User: My target is a DsrE family protein from an unclassified Allobranchiibius, possibly just one domain of it, and my binder is a nanobody.

Target: MRIPDDQDPSVVMHLPDQTTLAAGLLSATNMRRELGQETVIEIVVQGAAVRHLCNDSDLSSTIKKTLLHGCTVAACGNSLRAQNLDPQLLIDGINVVPSAVAYVAQRQWRGAAYVRL

Starting nanobody: QVQLVESGGGLVQPGGSLRLSCAASGSFFSGINAGWYRQAPGKQRELVAHITSKGTTGYADSVKGRFTISRDNAKNTVYLQMNSLKPEDTAVYYCNEVMPYYRRGGIVVATRLGSWGQGTQVTVSS

Where does it sit?

Expert: CDR1 and CDR2 cover the target's Gln88, Asp92 and Val96, while CDR3 reaches across Leu67, Thr72 and Asn95 toward Gln37. Nanobody numbering here is sequential, not Kabat or IMGT. All structures and binding effects come from computation rather than measurement.

User: In CDR2, Thr52 hydrogen-bonds to target Asp92, and Lys54 to the backbone of target Gln88 and Leu90. Before I order T52A/K54Y, is it predicted to hurt binding?

Expert: Yes, predicted binding suffers, and the mutant has no reliable pose. Alanine lacks the hydroxyl that serves Asp92, and tyrosine may be too bulky, but their effects cannot be separated.

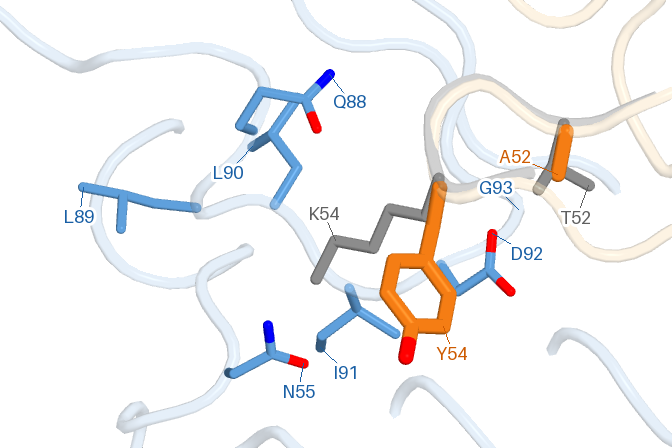
T52A/K54Y overlaid on the earlier pose near target Gln88, Leu90 and Asp92, with old side chains gray, new ones orange and target residues blue. In every panel, a dashed line is a polar contact in that particular model; some don't hold up in repeat predictions, and the text doesn't count them.

User: Thr56 also hydrogen-bonds to target Asp92, while Tyr102 in CDR3 lies against target Leu67, Leu68 and Gly93. Would you expect T56Q/Y102R to help engagement?

Expert: No, it should hinder engagement. The model cannot place it with confidence. Glutamine may overreach Asp92, or arginine may suit the largely nonpolar patch poorly.

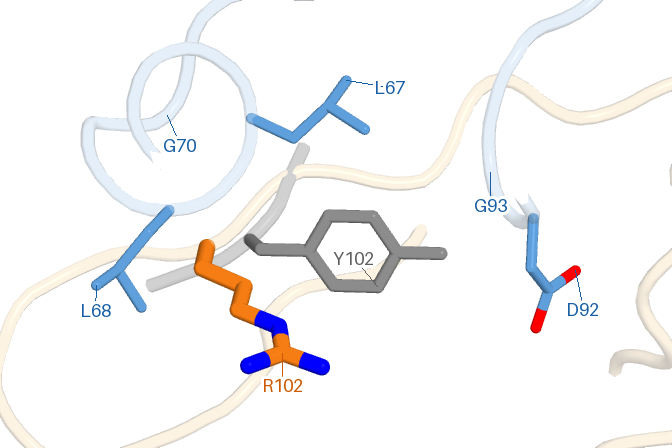
Y102R beside target Leu67, Leu68 and Gly93.

User: Will T56R alone, replacing that hydrogen bond donor to target Asp92, let the binder engage more strongly?

Expert: No, less strongly, by prediction, with no dependable pose. Arginine could in principle pair with aspartate, so short reach probably matters more here than opposite charge.

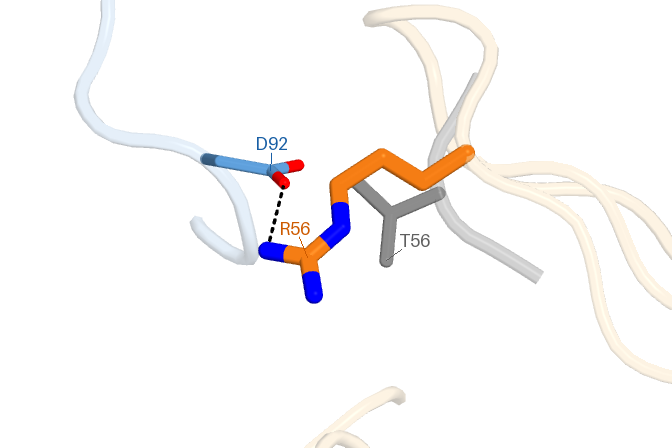
T56R next to target Asp92.

User: Gly31 in CDR1 only grazes target Pro87, Ile94, Asn95 and Val96. Does G31L weaken or strengthen the association?

Expert: It is predicted to weaken it, leaving the placement uncertain. Leucine may not fit, or the loop may need glycine's backbone freedom.

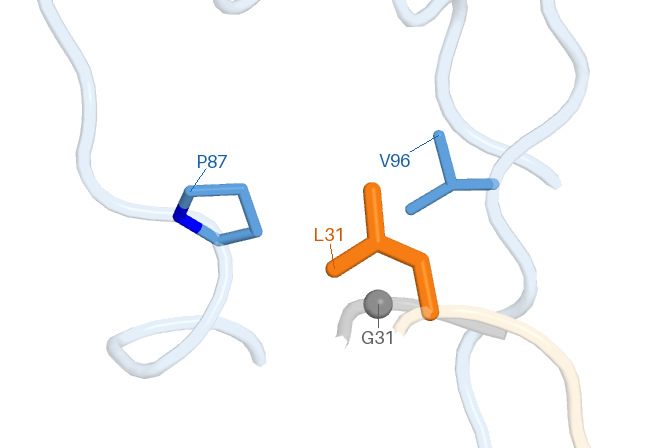
G31L near target Pro87 and Val96.

User: Val109 in CDR3 brushes target Pro4 and Val40. Would ordering V109T give me a better binder?

Expert: Yes, a better predicted binder, and it becomes the parent sequence. Thr109 lightly touches target Arg2, Ile3 and Pro4, while the binder's Met99 loses contact with target Tyr103. These contacts do not explain the gain.

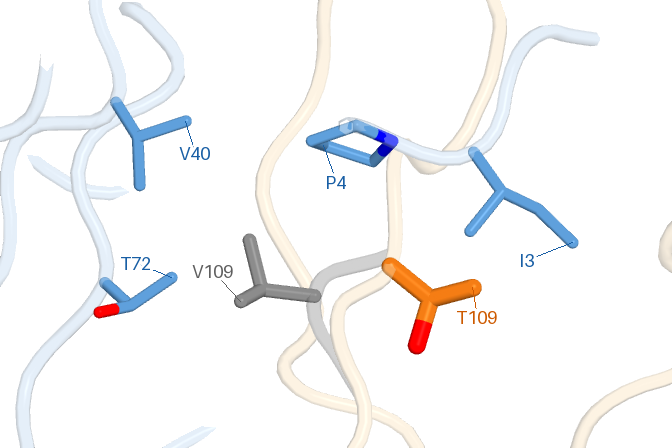
V109T among target Ile3, Pro4, Val40 and Thr72.

User: Also in CDR3, Pro100 rests on target Gly93, and Arg104 has no steady partner. Is P100L/R104G predicted to hurt binding?

Expert: No, it looks essentially neutral, so the parent sequence stays. The pose shifts, Leu100 makes a backbone hydrogen bond to target Asn95, and Gly104 skims target Gln37 and Gly70. The binder's Tyr101 trades target Gly70 for Pro4, so gains and losses may cancel.

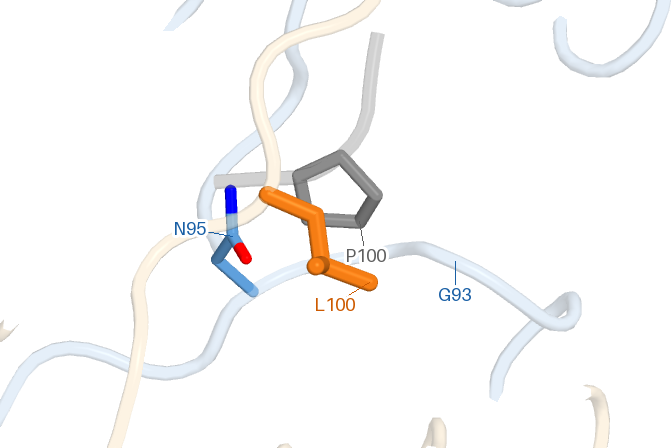
P100L beside target Gly93 and Asn95.

User: In the parent sequence, Asn33 in CDR1 hydrogen-bonds to target Asn95, Arg103 forms a salt bridge with target Glu38, and Arg112 has no lasting contact. Would you expect N33D/R103L/R112Y to help?

Expert: No, it should hinder engagement severely, and no credible pose emerges. Leucine cannot keep the salt bridge and aspartate lacks asparagine's donor group, though any of the edits could be responsible.

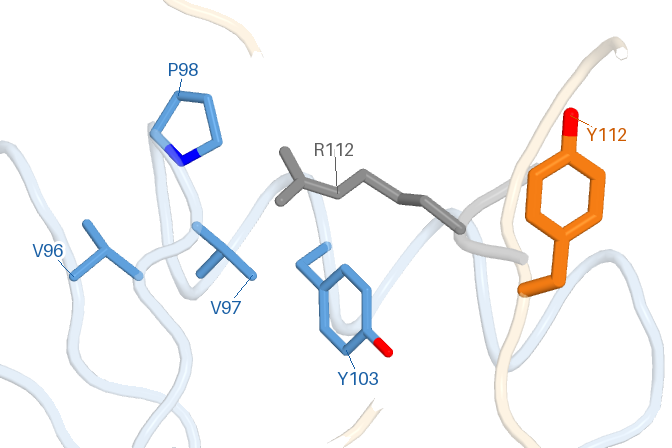
R112Y overlaid on the earlier pose near target Val97, Pro98 and Tyr103.

User: In CDR1, Phe28 sits against target Gly77, Arg81, Val96 and Pro98, and Ser30's backbone bonds to target Gln88. Will F28K/S30A/R112Q, which also replaces the unpartnered Arg112, engage more strongly?

Expert: No, far less strongly in the prediction, without a settled pose. One possible cause is swapping an aromatic ring for a positive charge near target Arg81.

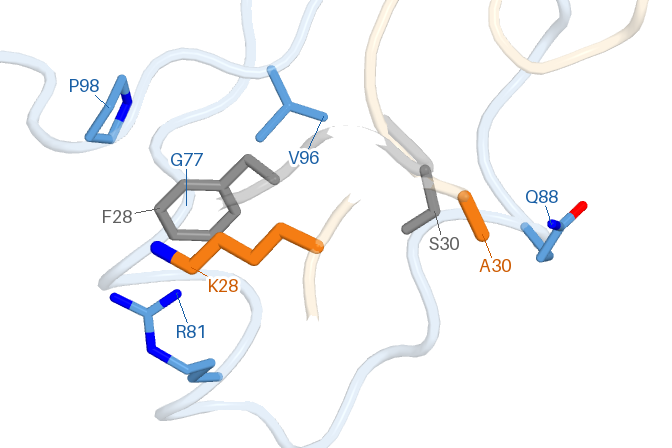
F28K/S30A near target Arg81, Gln88, Val96 and Pro98.

User: Asn33 holds target Asn95, Lys54 the backbone of target Gln88 and Leu90, and Arg103 target Glu38. Does N33S/K54Y/R103K weaken or strengthen the association?

Expert: It weakens the predicted association greatly, and the binding arrangement is unclear. Serine and lysine are chemically modest substitutions but may miss their partners. Tyr54 again accompanies a loss, though never on its own.

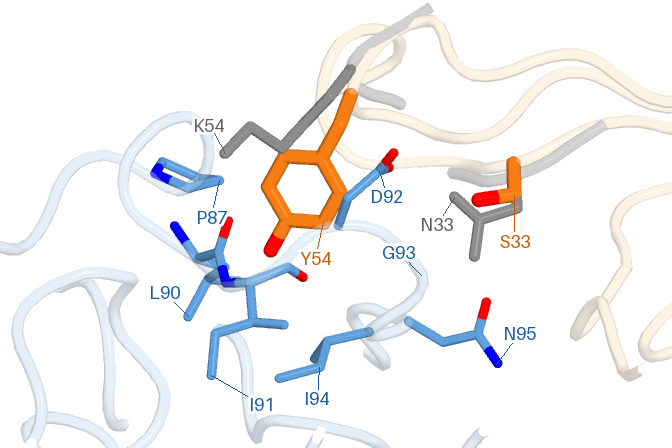
N33S/K54Y overlaid on the earlier pose near target Leu90, Asp92 and Asn95.

User: Lys54 has those backbone bonds, Pro100 touches target Gly93, and Tyr101 covers target Gly70, Cys71 and Thr72. Would K54P/P100F/Y101R give me a better binder?

Expert: Yes, a better one by prediction, and it is the new parent sequence. In a shifted pose, Pro54 rests on target Asp92 and Phe100's backbone bonds to target Asn95. Arg101 forms a salt bridge with target Glu42 and a hydrogen bond to target Tyr103, though it nears the like-charged target Arg107.

The binder's Ile32, Asn33 and Ser53 gain contacts with target Val96, Ile94 and Pro87 respectively, while its Phe28 and Ser30 lose some. The reseating may be the benefit, but this mutant cannot assign it to one edit.

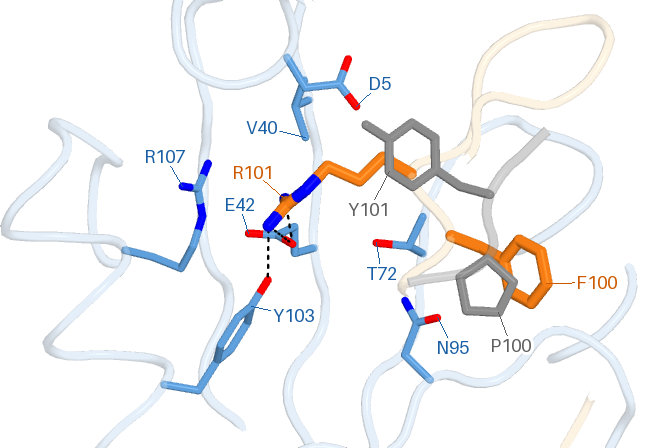
P100F/Y101R near target Glu42, Asn95, Tyr103 and Arg107, with the old binder overlaid on the new pose.

User: Arg101 now pairs with target Glu42, and Gly105 in CDR3 has no stable contact. Before I order R101F/G105S, is it predicted to hurt?

Expert: No, it is predicted to help, and both edits join the parent sequence. Phe101 lies against target Pro4, Val40 and Glu42, and Ser105 hydrogen-bonds to target Glu38. The binder's Arg103 gains a salt bridge to Glu38, and its Arg104 meets target Arg32. Nonpolar packing, relief of repulsion from target Arg107 and the bonds to Glu38 may all contribute.

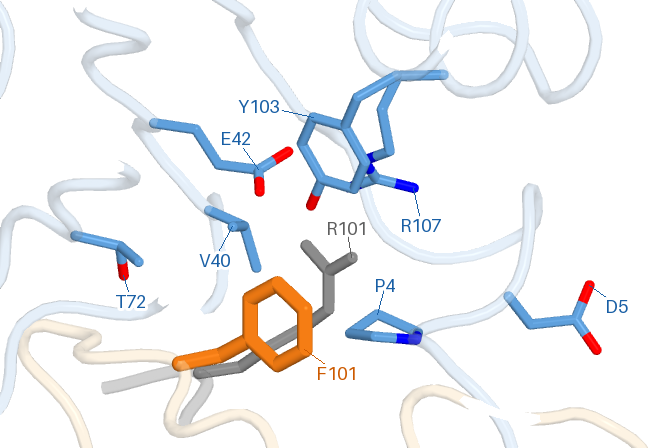
R101F among target Pro4, Val40, Glu42 and Arg107.

User: Gly31 grazes target Pro87, Pro54 contacts target Gln88 and Asp92, and Ser105 bonds to target Glu38. Would you expect G31P/P54L/S105D to help?

Expert: No, it should hinder engagement badly, with no trustworthy pose. Aspartate may repel Glu38, and moving prolines in and out may distort CDR1 and CDR2.

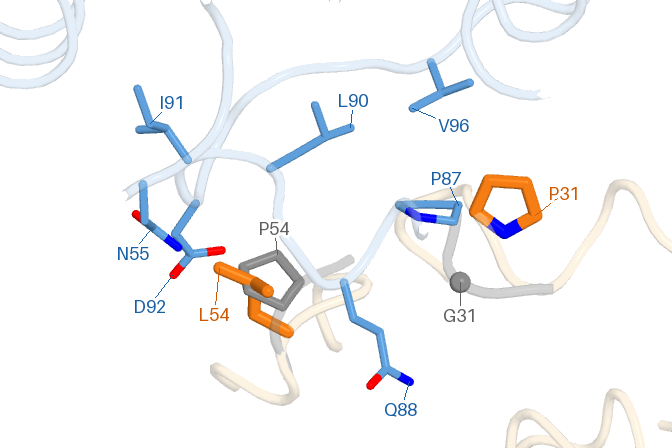
G31P/P54L near target Pro87, Gln88 and Asp92.

User: Pro54 lies on target Gln88 and Asp92, Phe100's backbone holds target Asn95, and Arg104 contacts target Arg32 and Gln37. Will P54K/F100L/R104G engage more strongly?

Expert: No, less strongly, as modelled. Lys54 regains its bonds to the backbone of target Gln88 and Leu90, and Leu100 and Gly104 keep the backbone bonds to target Asn95 and Gln37. However, Arg104's packing goes, as do the binder's contacts with target Val96, Ile94 and Pro87, which may outweigh the regained bonds.

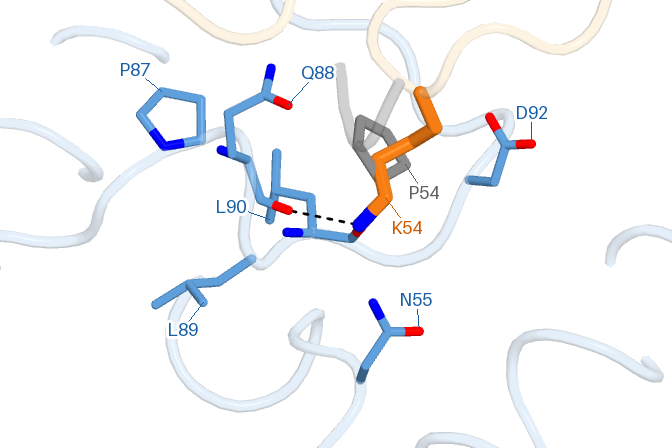
P54K near target Gln88, Leu90 and Asp92.

User: Does P54K by itself, replacing the proline against target Gln88 and Asp92, weaken or strengthen the association?

Expert: It weakens it greatly in the prediction. Lys54 bonds to the backbone of target Gln88, yet the binder's Ile32, Asn33 and Ser53 lose target Val96, Ile94 and Pro87. This isolates proline's value, which probably lies in shaping CDR2 so that nearby residues seat well.

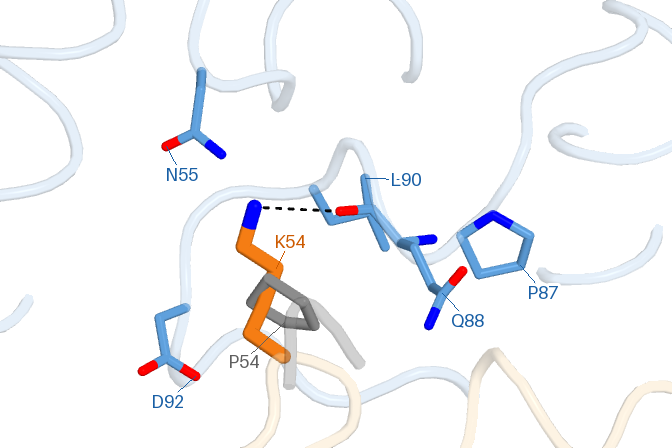
P54K beside target Pro87, Gln88 and Asp92.

User: Thr111 in CDR3 just brushes target Met1 and Ile3. Would P54K/T111P, which again replaces that proline, give me a better binder?

Expert: No, a far worse predicted binder. Pro111 meets target Ile3 and Lys54 makes its backbone bonds, but the contacts with target Val96 and Pro87 vanish again, along with the binder's Thr56 packing on target Asp92. Extra contact at the target's N-terminus apparently cannot replace Pro54.

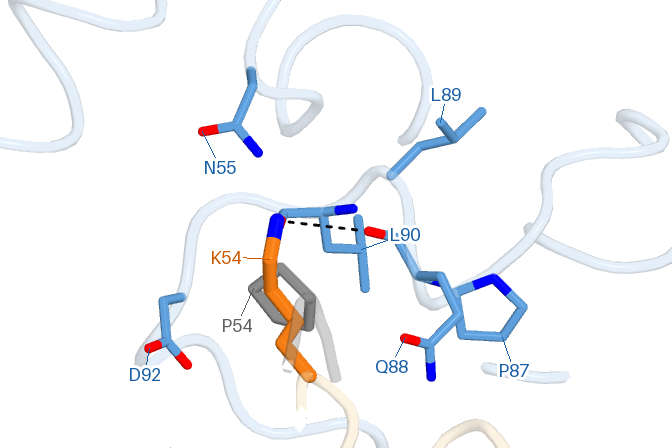
P54K near target Pro87, Gln88, Leu90 and Asp92.

User: Gly31 and Thr111 make only glancing contacts, while Arg104 lies along target Arg32 and Gln37. Is G31A/R104F/T111E predicted to hurt binding?

Expert: Yes, predicted binding suffers. Ala31 presses on target Pro87, and Glu111 skims target Met1, Arg2 and Ile3. Phe104 still touches target Gln37 but loses the backbone bond to it and the contact with target Arg32. That loss, or crowding at binder position 31, may be the cost.

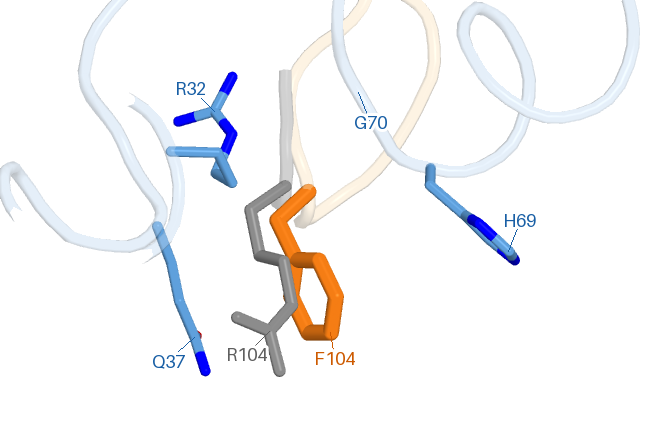
R104F near target Arg32 and Gln37.

User: Ser53 touches target Pro87, Tyr102 spans target Leu67, Gly70, Cys71, Thr72 and Gly93, and Ser105 bonds to target Glu38. Would you expect S53K/Y102N/S105E to help?

Expert: No, it should hinder engagement severely, and the model finds no convincing placement. Asparagine cannot cover tyrosine's surface, glutamate may repel Glu38, and lysine may crowd Pro87, but their shares are unknown.

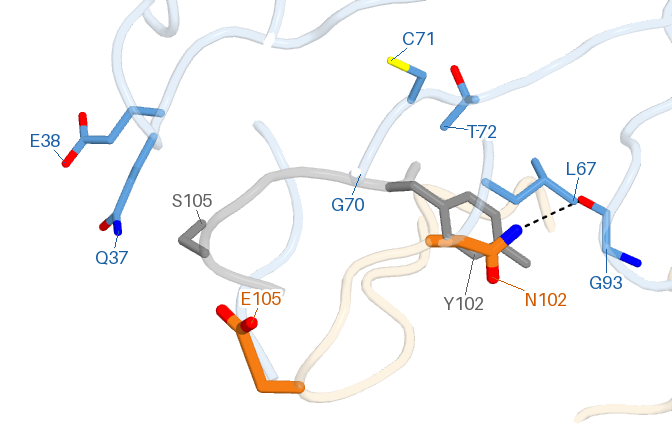
Y102N/S105E near target Glu38, Leu67 and Thr72.

User: Which design is best overall?

Expert: The one carrying K54P/P100F/Y101F/G105S/V109T relative to the start. It is predicted to bind far better, with moderate confidence in its interface.

Final nanobody: QVQLVESGGGLVQPGGSLRLSCAASGSFFSGINAGWYRQAPGKQRELVAHITSPGTTGYADSVKGRFTISRDNAKNTVYLQMNSLKPEDTAVYYCNEVMFFYRRSGIVTATRLGSWGQGTQVTVSS

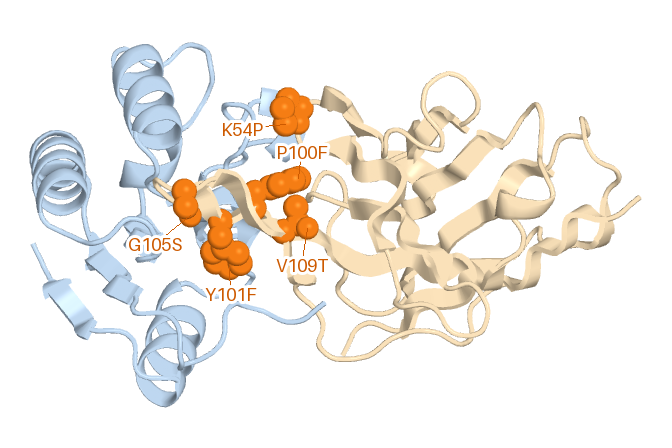
The whole final complex, with the target pale blue, the binder pale orange and side chains that differ from the start as orange spheres.

User: What does this target want from a binder?

Expert: In CDR2, the predictions favor a rigid Pro54 against target Gln88 and Asp92, flanked by short hydrogen-bonding side chains, Thr52 and Thr56. That goes with the binder's Ile32, Asn33 and Ser53 seated on target Val96, Ile94 and Pro87.

In CDR3, they favor aromatic rings at 101, against target Pro4 and Val40, and at 102, across target Leu67 and Thr72. Binder position 100 supplies a backbone bond to target Asn95, which leucine also makes. The binder's Arg103 and Ser105 suit the acidic target Glu38, its Arg104 lies along target Gln37, and threonine beats valine at 109 for unclear reasons.

On the binder, the predictions argue against leucine at 31, arginine at 56 and returning lysine to 54. Less certainly, since these edits only come in combinations, they disfavor acids at 105 and losing the ring at 102.